The target was a HEPN domain-containing protein from an unclassified Pseudoalteromonas, possibly a single domain of it.

Target sequence: MKDEKYISLVCDCLLAFQMLEEGLKILIIGSYEIIAKSTPEEIDFKFDYGSIDDLALKMLIKKYIAVTSNNELIQALKSKDLTKWRNFFAHNAFHHELMKRNSKSQYTEHSYEDLMLVREKIHRLNNDLTKEVIKLRKVKDSI

Starting binder sequence: LSDIFDRFDDGMDDDDLDDFLEEVLDELDESNDPSDDFFKLSEGVNAIILISDGYYGRRLGRDDRRRRR

Backbone model:
Amino acid sequence: MKDEKYISLVCDCLLAFQMLEEGLKILIIGSYEIIAKSTPEEIDFKFDYGSIDDLALKMLIKKYIAVTSNNELIQALKSKDLTKWRNFFAHNAFHHELMKRNSKSQYTEHSYEDLMLVREKIHRLNNDLTKEVIKLRKVKDSI
Amino acid sequence: LSDIFDRFDDGMDDDDLDDFLEEVLDELDESNDPSDDFFKLSEGVNAIILISDGYYGRRLGRDDRRRRR
Repeated sequence: MKDEKYISLVCDCLLAFQMLEEGLKILIIGSYEIIAKSTPEEIDFKFDYGSIDDLALKMLIKKYIAVTSNNELIQALKSKDLTKWRNFFAHNAFHHELMKRNSKSQYTEHSYEDLMLVREKIHRLNNDLTKEVIKLRKVKDSI
Repeated sequence: LSDIFDRFDDGMDDDDLDDFLEEVLDELDESNDPSDDFFKLSEGVNAIILISDGYYGRRLGRDDRRRRR
């Protein structure tokens, strides 16, 4: 295993997942702001930014799916592997490296090639979310 | 792909920046080769959107909606 390349790839994936989560928060909050602005005066639609900011990826996906009509993106976000990979990078990727450095032989769960495919998948997903953010900005400006 | 950065103008207004970012994203969608340039541009575009959205103020509990009313 190439330690420097492995660590760099894990860091890239971790950052990409953080960007994915932040993009989802922006989309959820932006959608709620449009809903609030479009709601009749008799109804005071309110939401708590903090309640969105603290959500795990699974809940962020659920809330975003509830407010988007982008079916292609919905299907991509529903992938079973997405939550599994995010949990791997959040909890296991550096732990495996620490165990290896302490001279403890351990199971290597994922190949370098698998991680490269995941990196591409996350980046393409982030690109799609960024397109949605730009669309949302245009909608907000038009109301 | 690397020539996209040469077209970036730091004097762009928000609308011009959004149009530029859409153009970059369209070029990334057309790319079948996940090269280092692909990942650099993707990360850069996504970071620009995250920074420019104003979301940070709302995320940190700003009450500007209520304060104005």

All structures and binding effects described here were computed, and none was measured.

Once L28N and P34A were introduced into the binder, its predicted interaction with the target weakened. L28, in helix 2, had only grazed target R124 and N127, while loop residue P34 had rested against target E120. The mutant could not be placed reliably. A less hydrophobic helix or a looser loop may have been responsible, and the starting design remained the baseline.

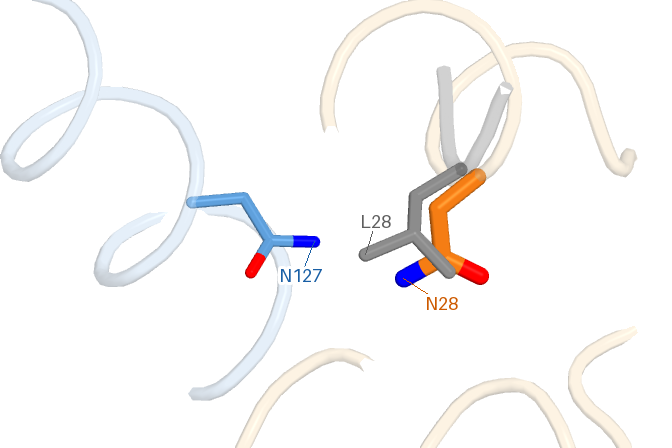
Binder mutation L28N near target N127, with the old side chain in gray, the new one in orange and target residues in blue. Dashes in these pictures mark polar contacts in a single prediction; the discussion ignores those that don't recur across predictions.

The mutant carrying D29E and N46E was predicted to bind far more weakly than the baseline. D29 in helix 2 had formed a salt bridge with target K131. N46 in helix 3 had packed on target N126 and hydrogen-bonded to N127 and T130. No dependable complex emerged, perhaps because glutamate at 46 was longer, charged and unable to donate a side-chain hydrogen bond.

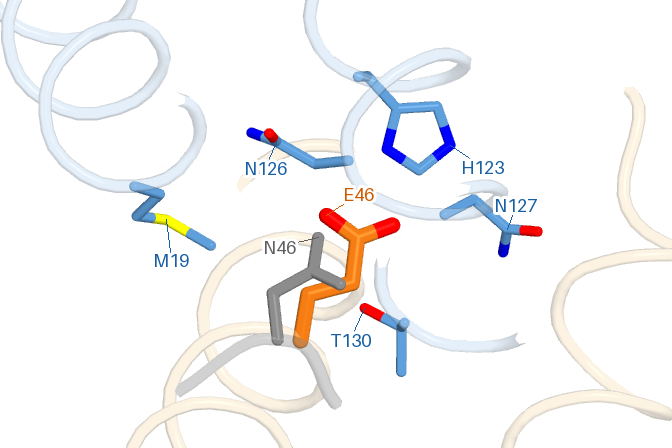
N46E with target M19, H123, N126, N127 and T130.

With D26K, S52G and R66D applied, binding was expected to weaken sharply. D26 in helix 2 had paired with target K131, S52 in helix 3 had hydrogen-bonded to target R137, and loop residue R66 had lain against target K46. The binding mode became uncertain. Lysine facing lysine and the missing serine hydroxyl plausibly outweighed any relief of repulsion at 66.

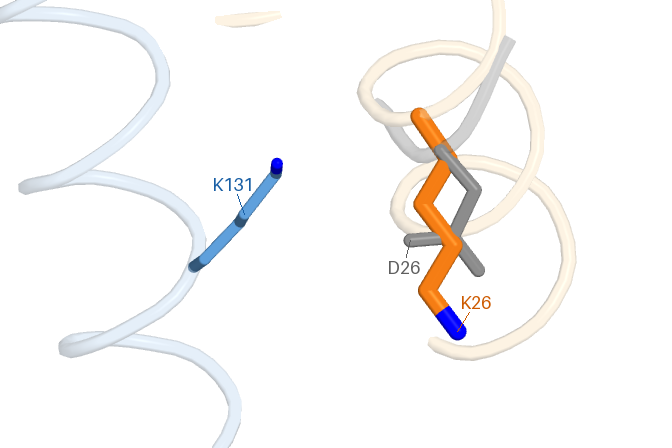
D26K with target K131.

The predicted outcome for V45N and R65T, relative to the baseline, was a large loss. V45 in helix 3 and R65 in the C-terminal loop had merely brushed target T130 and Y49, respectively. Such marginal contacts did not explain why no clear pose was found.

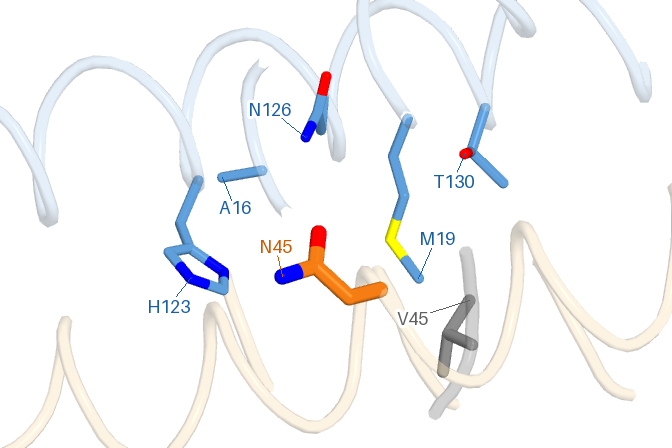
V45N, laid onto the baseline pose, with target M19, H123, N126 and T130.

After D18W, F39H and R66Q were introduced, the modelled interaction weakened greatly. D18 in helix 2 had packed on target I134 and paired with R137, F39 in helix 3 had covered target R119, E120 and H123, and R66 had adjoined target K46. The mutant's position was unresolved. Tryptophan could not supply the salt bridge, and histidine probably offered a poorer packing surface than phenylalanine.

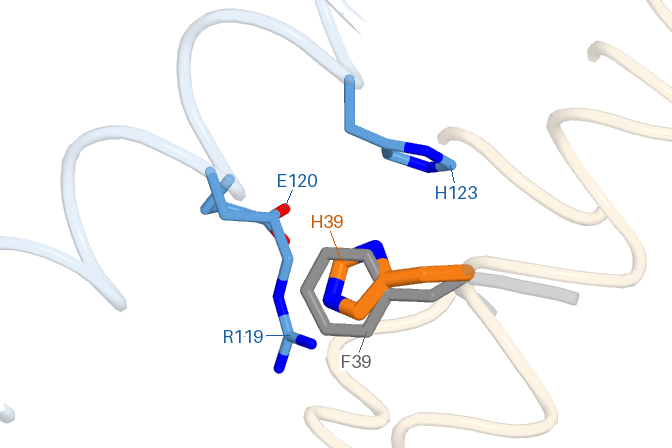
F39H with target R119, E120 and H123.

The L28M and F39G mutant was computed to bind much more weakly than the baseline, and it lacked a credible pose. Methionine was a conservative replacement at the interface edge. Glycine seemed the likelier cause, since it removed the ring lying on target R119, E120 and H123 and tends to destabilize helices.

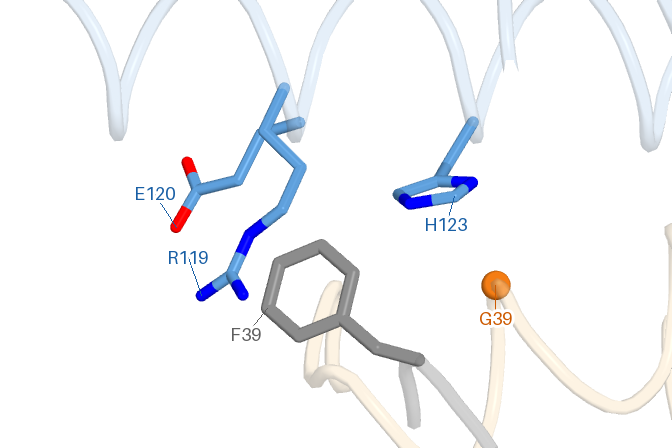
F39G with target R119, E120 and H123.

When S31D, N46Q and L50K were applied, predicted binding fell steeply. Loop residue S31 had made a backbone hydrogen bond to target R124, N46 had bonded to target N127 and T130, and L50 in helix 3 had packed on target M19, E22 and I26. No trustworthy arrangement was obtained. Glutamine may have been too long for its site, and lysine too polar for target M19 and I26.

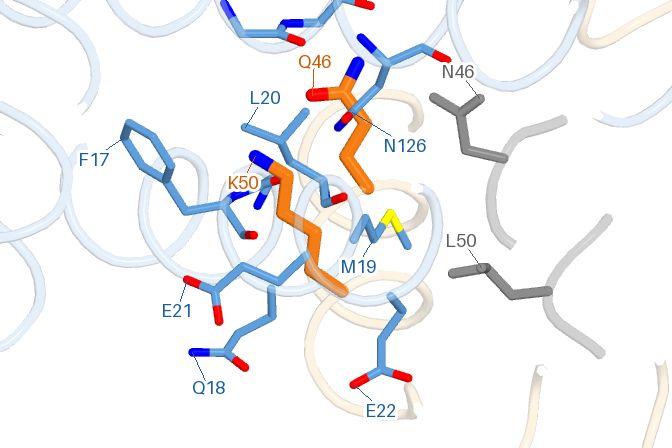
N46Q and L50K, laid onto the baseline pose, with target M19, E22, H123 and N126.

For D26P, S42L and R59L, the computed outcome was a heavy loss. D26 had paired with target K131, S42 in helix 3 had hydrogen-bonded to target H123 and N127, and R59 in helix 4 had paired with target D53. The complex was poorly defined. None of the replacements could make these polar contacts, and proline may also have distorted helix 2.

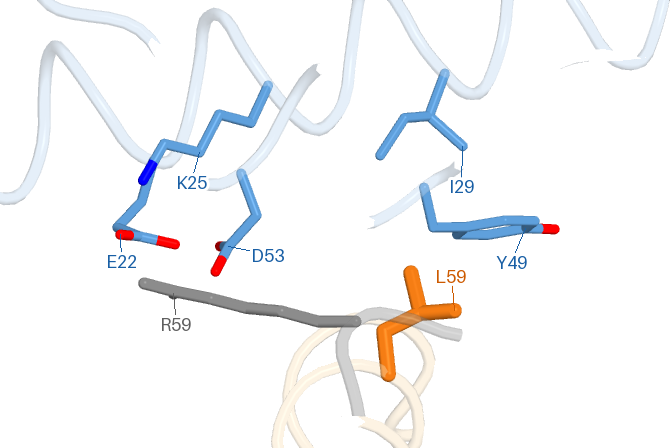
R59L, laid onto the baseline pose, with target K25, I29, Y49 and D53.

Once N32T, R65G and R67Y were introduced, the predicted interaction strengthened. All lay in loops. R67 had had no stable partner, whereas Y67 packed on target E33, A36 and K37, suggesting that the ring anchored the tail. G65 lightly touched target F47 and Y49, and T32 gave up a faint contact with target R124. Binder I49 shifted its packing from target I134 to R137, and binder D26 lost its salt bridge. This mutant became the baseline.

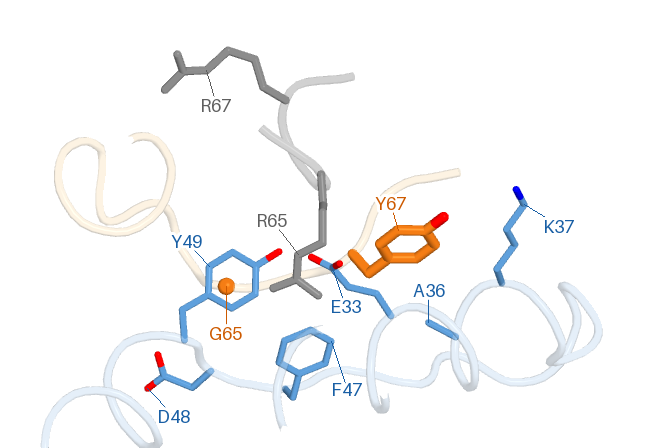
R67Y and R65G, with the old binder laid onto the new pose, beside target E33, A36, K37, F47 and Y49.

The mutant with I49D, D53N and R69Q was predicted to bind far less strongly than the baseline. I49 in helix 3 had packed on target T130, V133 and R137. In the binder's loops, D53 had lain on target I26, and R69 had skimmed target A36 and K37. No pose was convincing, possibly because aspartate at 49 put a charge against a partly nonpolar surface.

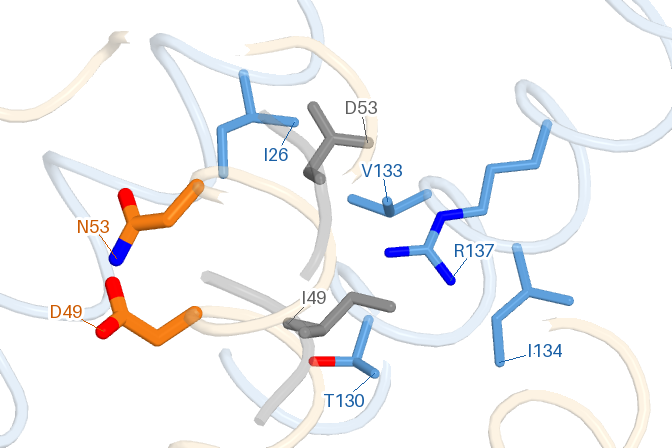
I49D and D53N, laid onto the baseline pose, with target I26, T130, V133 and R137.

With F38W, F39Y and D64R applied, binding was expected to strengthen. In helix 3, W38 retained the packing on target R124 and extended it to H123, while Y39 kept the contacts with target R119, E120 and H123. R64, like the aspartate before it, had no lasting partner. Binder D19 and D26 gained salt bridges to target K138 and K131, respectively. Broader aromatic coverage may have helped, and all three mutations were carried forward.

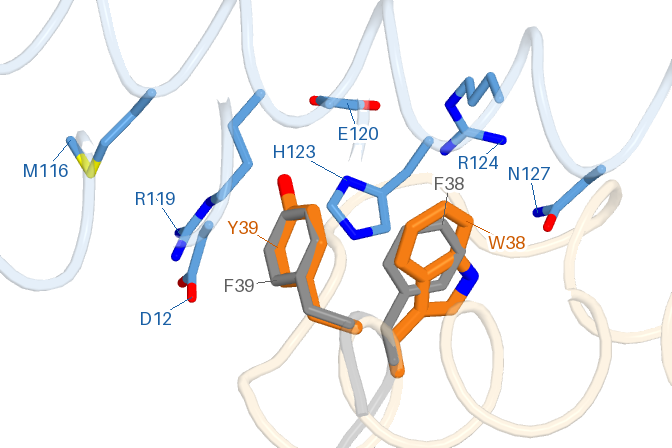
F39Y and F38W with target R119, E120, H123 and R124.

The predicted result of E43K, N46D and Y56F was a large loss against the baseline. E43 in helix 3 had packed on target L15 and M19, N46 had bonded to target N127 and T130, and Y56 in helix 4 had hydrogen-bonded to target E22 while packing on I26. The mutant could not be docked with confidence. Losing hydrogen-bond donors at both 46 and 56 was a plausible cause.

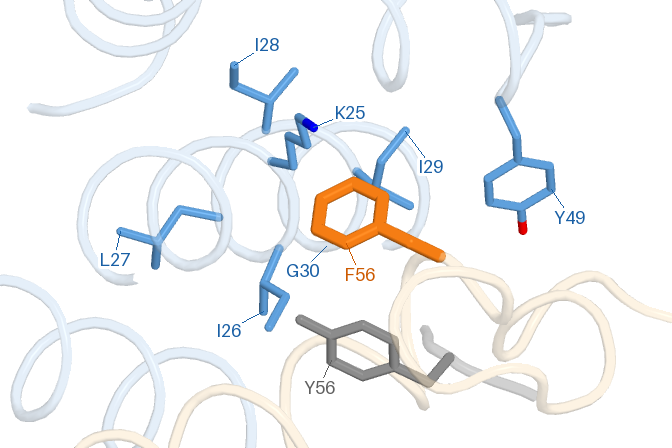
Y56F, laid onto the baseline pose, with target K25, I26, I29 and Y49.

Upon introduction of L50E, R58W and D63R, the modelled interaction became far weaker. L50 had packed on target M19, E22 and I26. R58 in helix 4 had paired with target E33 and bonded to Y49, which binder loop residue D63 had just touched. The pose was indeterminate. Glutamate at 50 was probably repelled by target E22, and tryptophan could not replace the salt bridge.

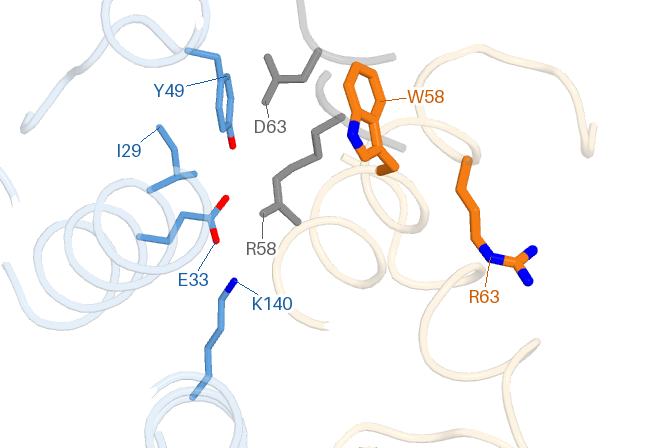
R58W and D63R, laid onto the baseline pose, with target I29, E33, Y49 and K140.

The L25Q, Y39S and D53V mutant was computed to bind much less strongly than the baseline. L25 in helix 2 had packed on target N127, T130 and K131, Y39 had covered target R119, E120 and H123, and binder D53 had paired with target R137. No reliable structure of the complex resulted, consistent with sacrificing nonpolar packing and a charge pair together.

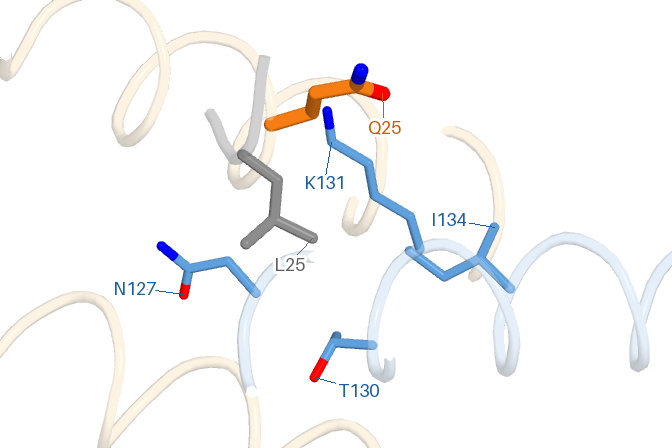
L25Q, laid onto the baseline pose, with target N127, T130, K131 and I134.

When E43R and I49A were applied, predicted binding strengthened. Position 43 exchanged packing on target L15 and M19 for a salt bridge with D12. A49 gave up side-chain packing on target T130, V133, I134 and R137 but kept the backbone hydrogen bond to R137. Binder L21 now reached target I134, while binder D19 lost its salt bridge. The new charge pair may have driven the gain, which suggested that positive charge at 43 had not itself undermined the E43K mutant. Both mutations entered the baseline.

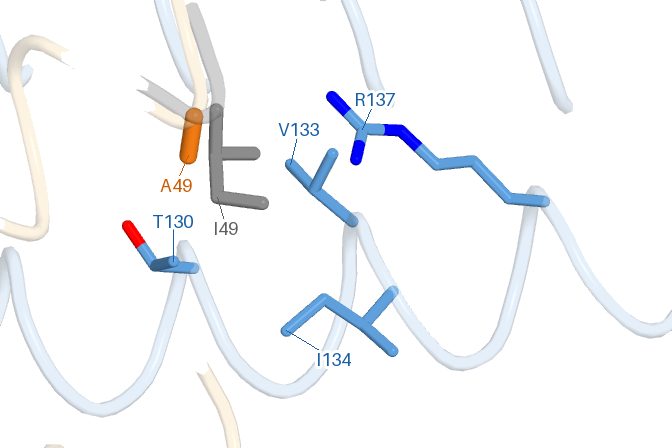
I49A with target T130, V133, I134 and R137.

For S52G, G54D and R58W, the outcome was a large predicted loss. The binder adopted a different pose, in which G52 lacked the hydrogen bond to target R137 and D54, in helix 4, lay near the like charge of target E33. W58 packed on target Y49, G50 and D53, which apparently did not compensate for the lost salt bridge to E33.

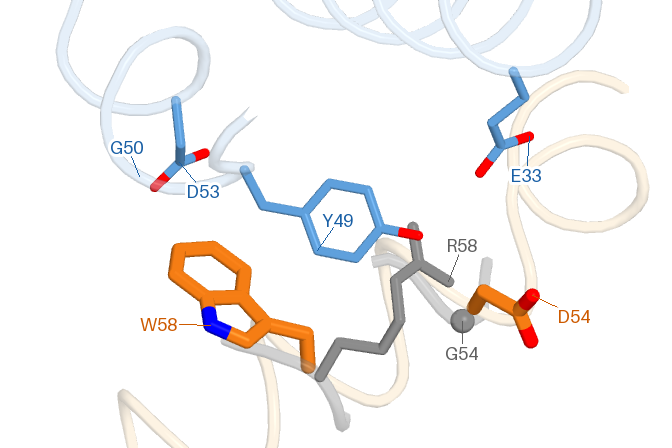
R58W and G54D, with the old binder laid onto the new pose, beside target E33, Y49, G50 and D53.

Once D18L, Y39I and D53E were introduced, the predicted interaction weakened. L18 packed on target I134 and R137 without the former salt bridge, I39 no longer reached target E120, and E53 kept its pairing with target R137. The pose shifted, giving binder D14 and D36 new salt bridges but costing binder A49 its hydrogen bond and binder Y55 its packing on target I26 and Y49. The new charge pairs seemingly could not offset the poorer fit.

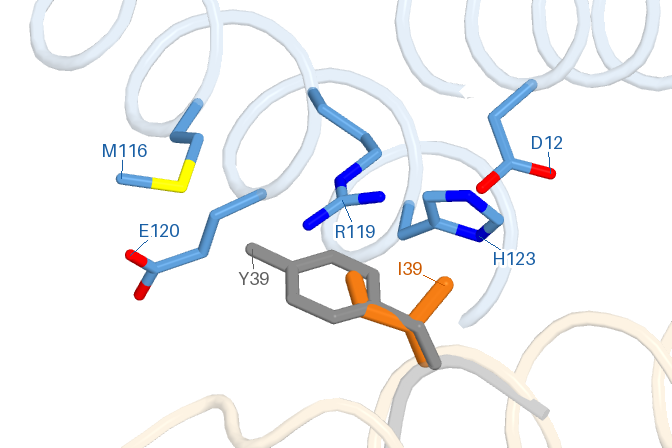
Y39I with target R119, E120 and H123.

The mutant bearing D26G, W38E and R58E was predicted to bind far more weakly than the baseline. D26 had only grazed target K131, and glycine made no persistent contact. In an altered pose, E38 paired with target R119, close to the acidic D12, instead of packing on H123 and R124. E58 paired with target K140 in place of E33. The original ring and charge pair probably suited this surface better.

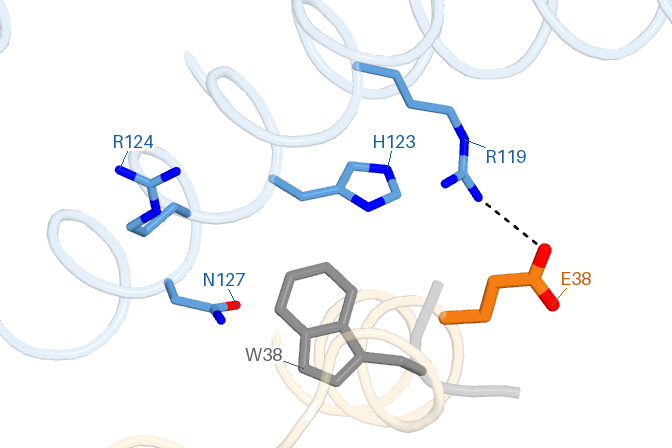
W38E with target R119, H123, R124 and N127.

With E22M, R59H and R69L applied, binding was expected to weaken. M22 in helix 2 packed on target K131 and I134 but lacked the salt bridge to K138, and H59 lost the pairing with target D53. R69 had hydrogen-bonded to the backbone of target A36, T39, P40 and I43, whereas L69 scarcely touched target E33. Binder S52 also lost its bond to target R137. These polar losses likely explained the decline.

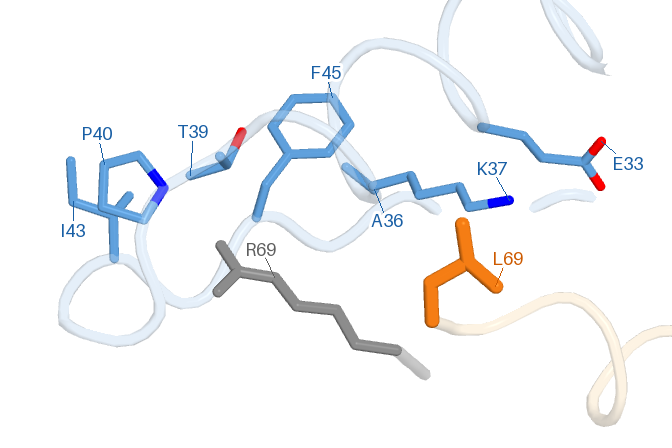
R69L with target E33, A36, T39, P40 and I43.

The best design was therefore the baseline carrying N32T, F38W, F39Y, E43R, I49A, D64R, R65G and R67Y. It had a confidently modelled interface and was predicted to bind far better than the starting design.

Final binder sequence: LSDIFDRFDDGMDDDDLDDFLEEVLDELDESTDPSDDWYKLSRGVNAIALISDGYYGRRLGRDRGRYRR

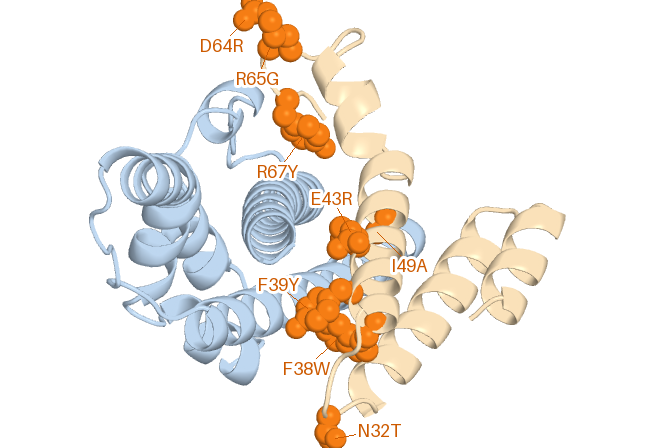
The final complex, with the target in pale blue, the binder in pale orange and side chains differing from the start as orange spheres.

Because mutations were always combined, the preferences at single positions remained inferences. In binder helix 3, the predictions favored large aromatic residues at 38 and 39 against target R119 to R124, arginine at 43 facing target D12, and leucine at 50 on target M19. They also favored short hydrogen-bonding side chains at S42, N46 and S52, while alanine sufficed at 49.

Elsewhere, they favored leucine at binder position 25 and acidic residues at 18, 22, 29 and 53, opposite target K131, R137 and K138. Binder helix 4 fared best with tyrosines at 55 and 56 on target I26, and arginines at 58 and 59 facing target E33 and D53. In the final tail, G65 and Y67 formed backbone hydrogen bonds with target Y49 and F47, the Y67 ring added packing, and R69 bonded to the target backbone.

The predictions disfavored mutants that shrank the ring at binder position 39, replaced N46 even conservatively, charged position 50, put aspartate at 49, or stripped the charge from 18, 22, 58 or 59.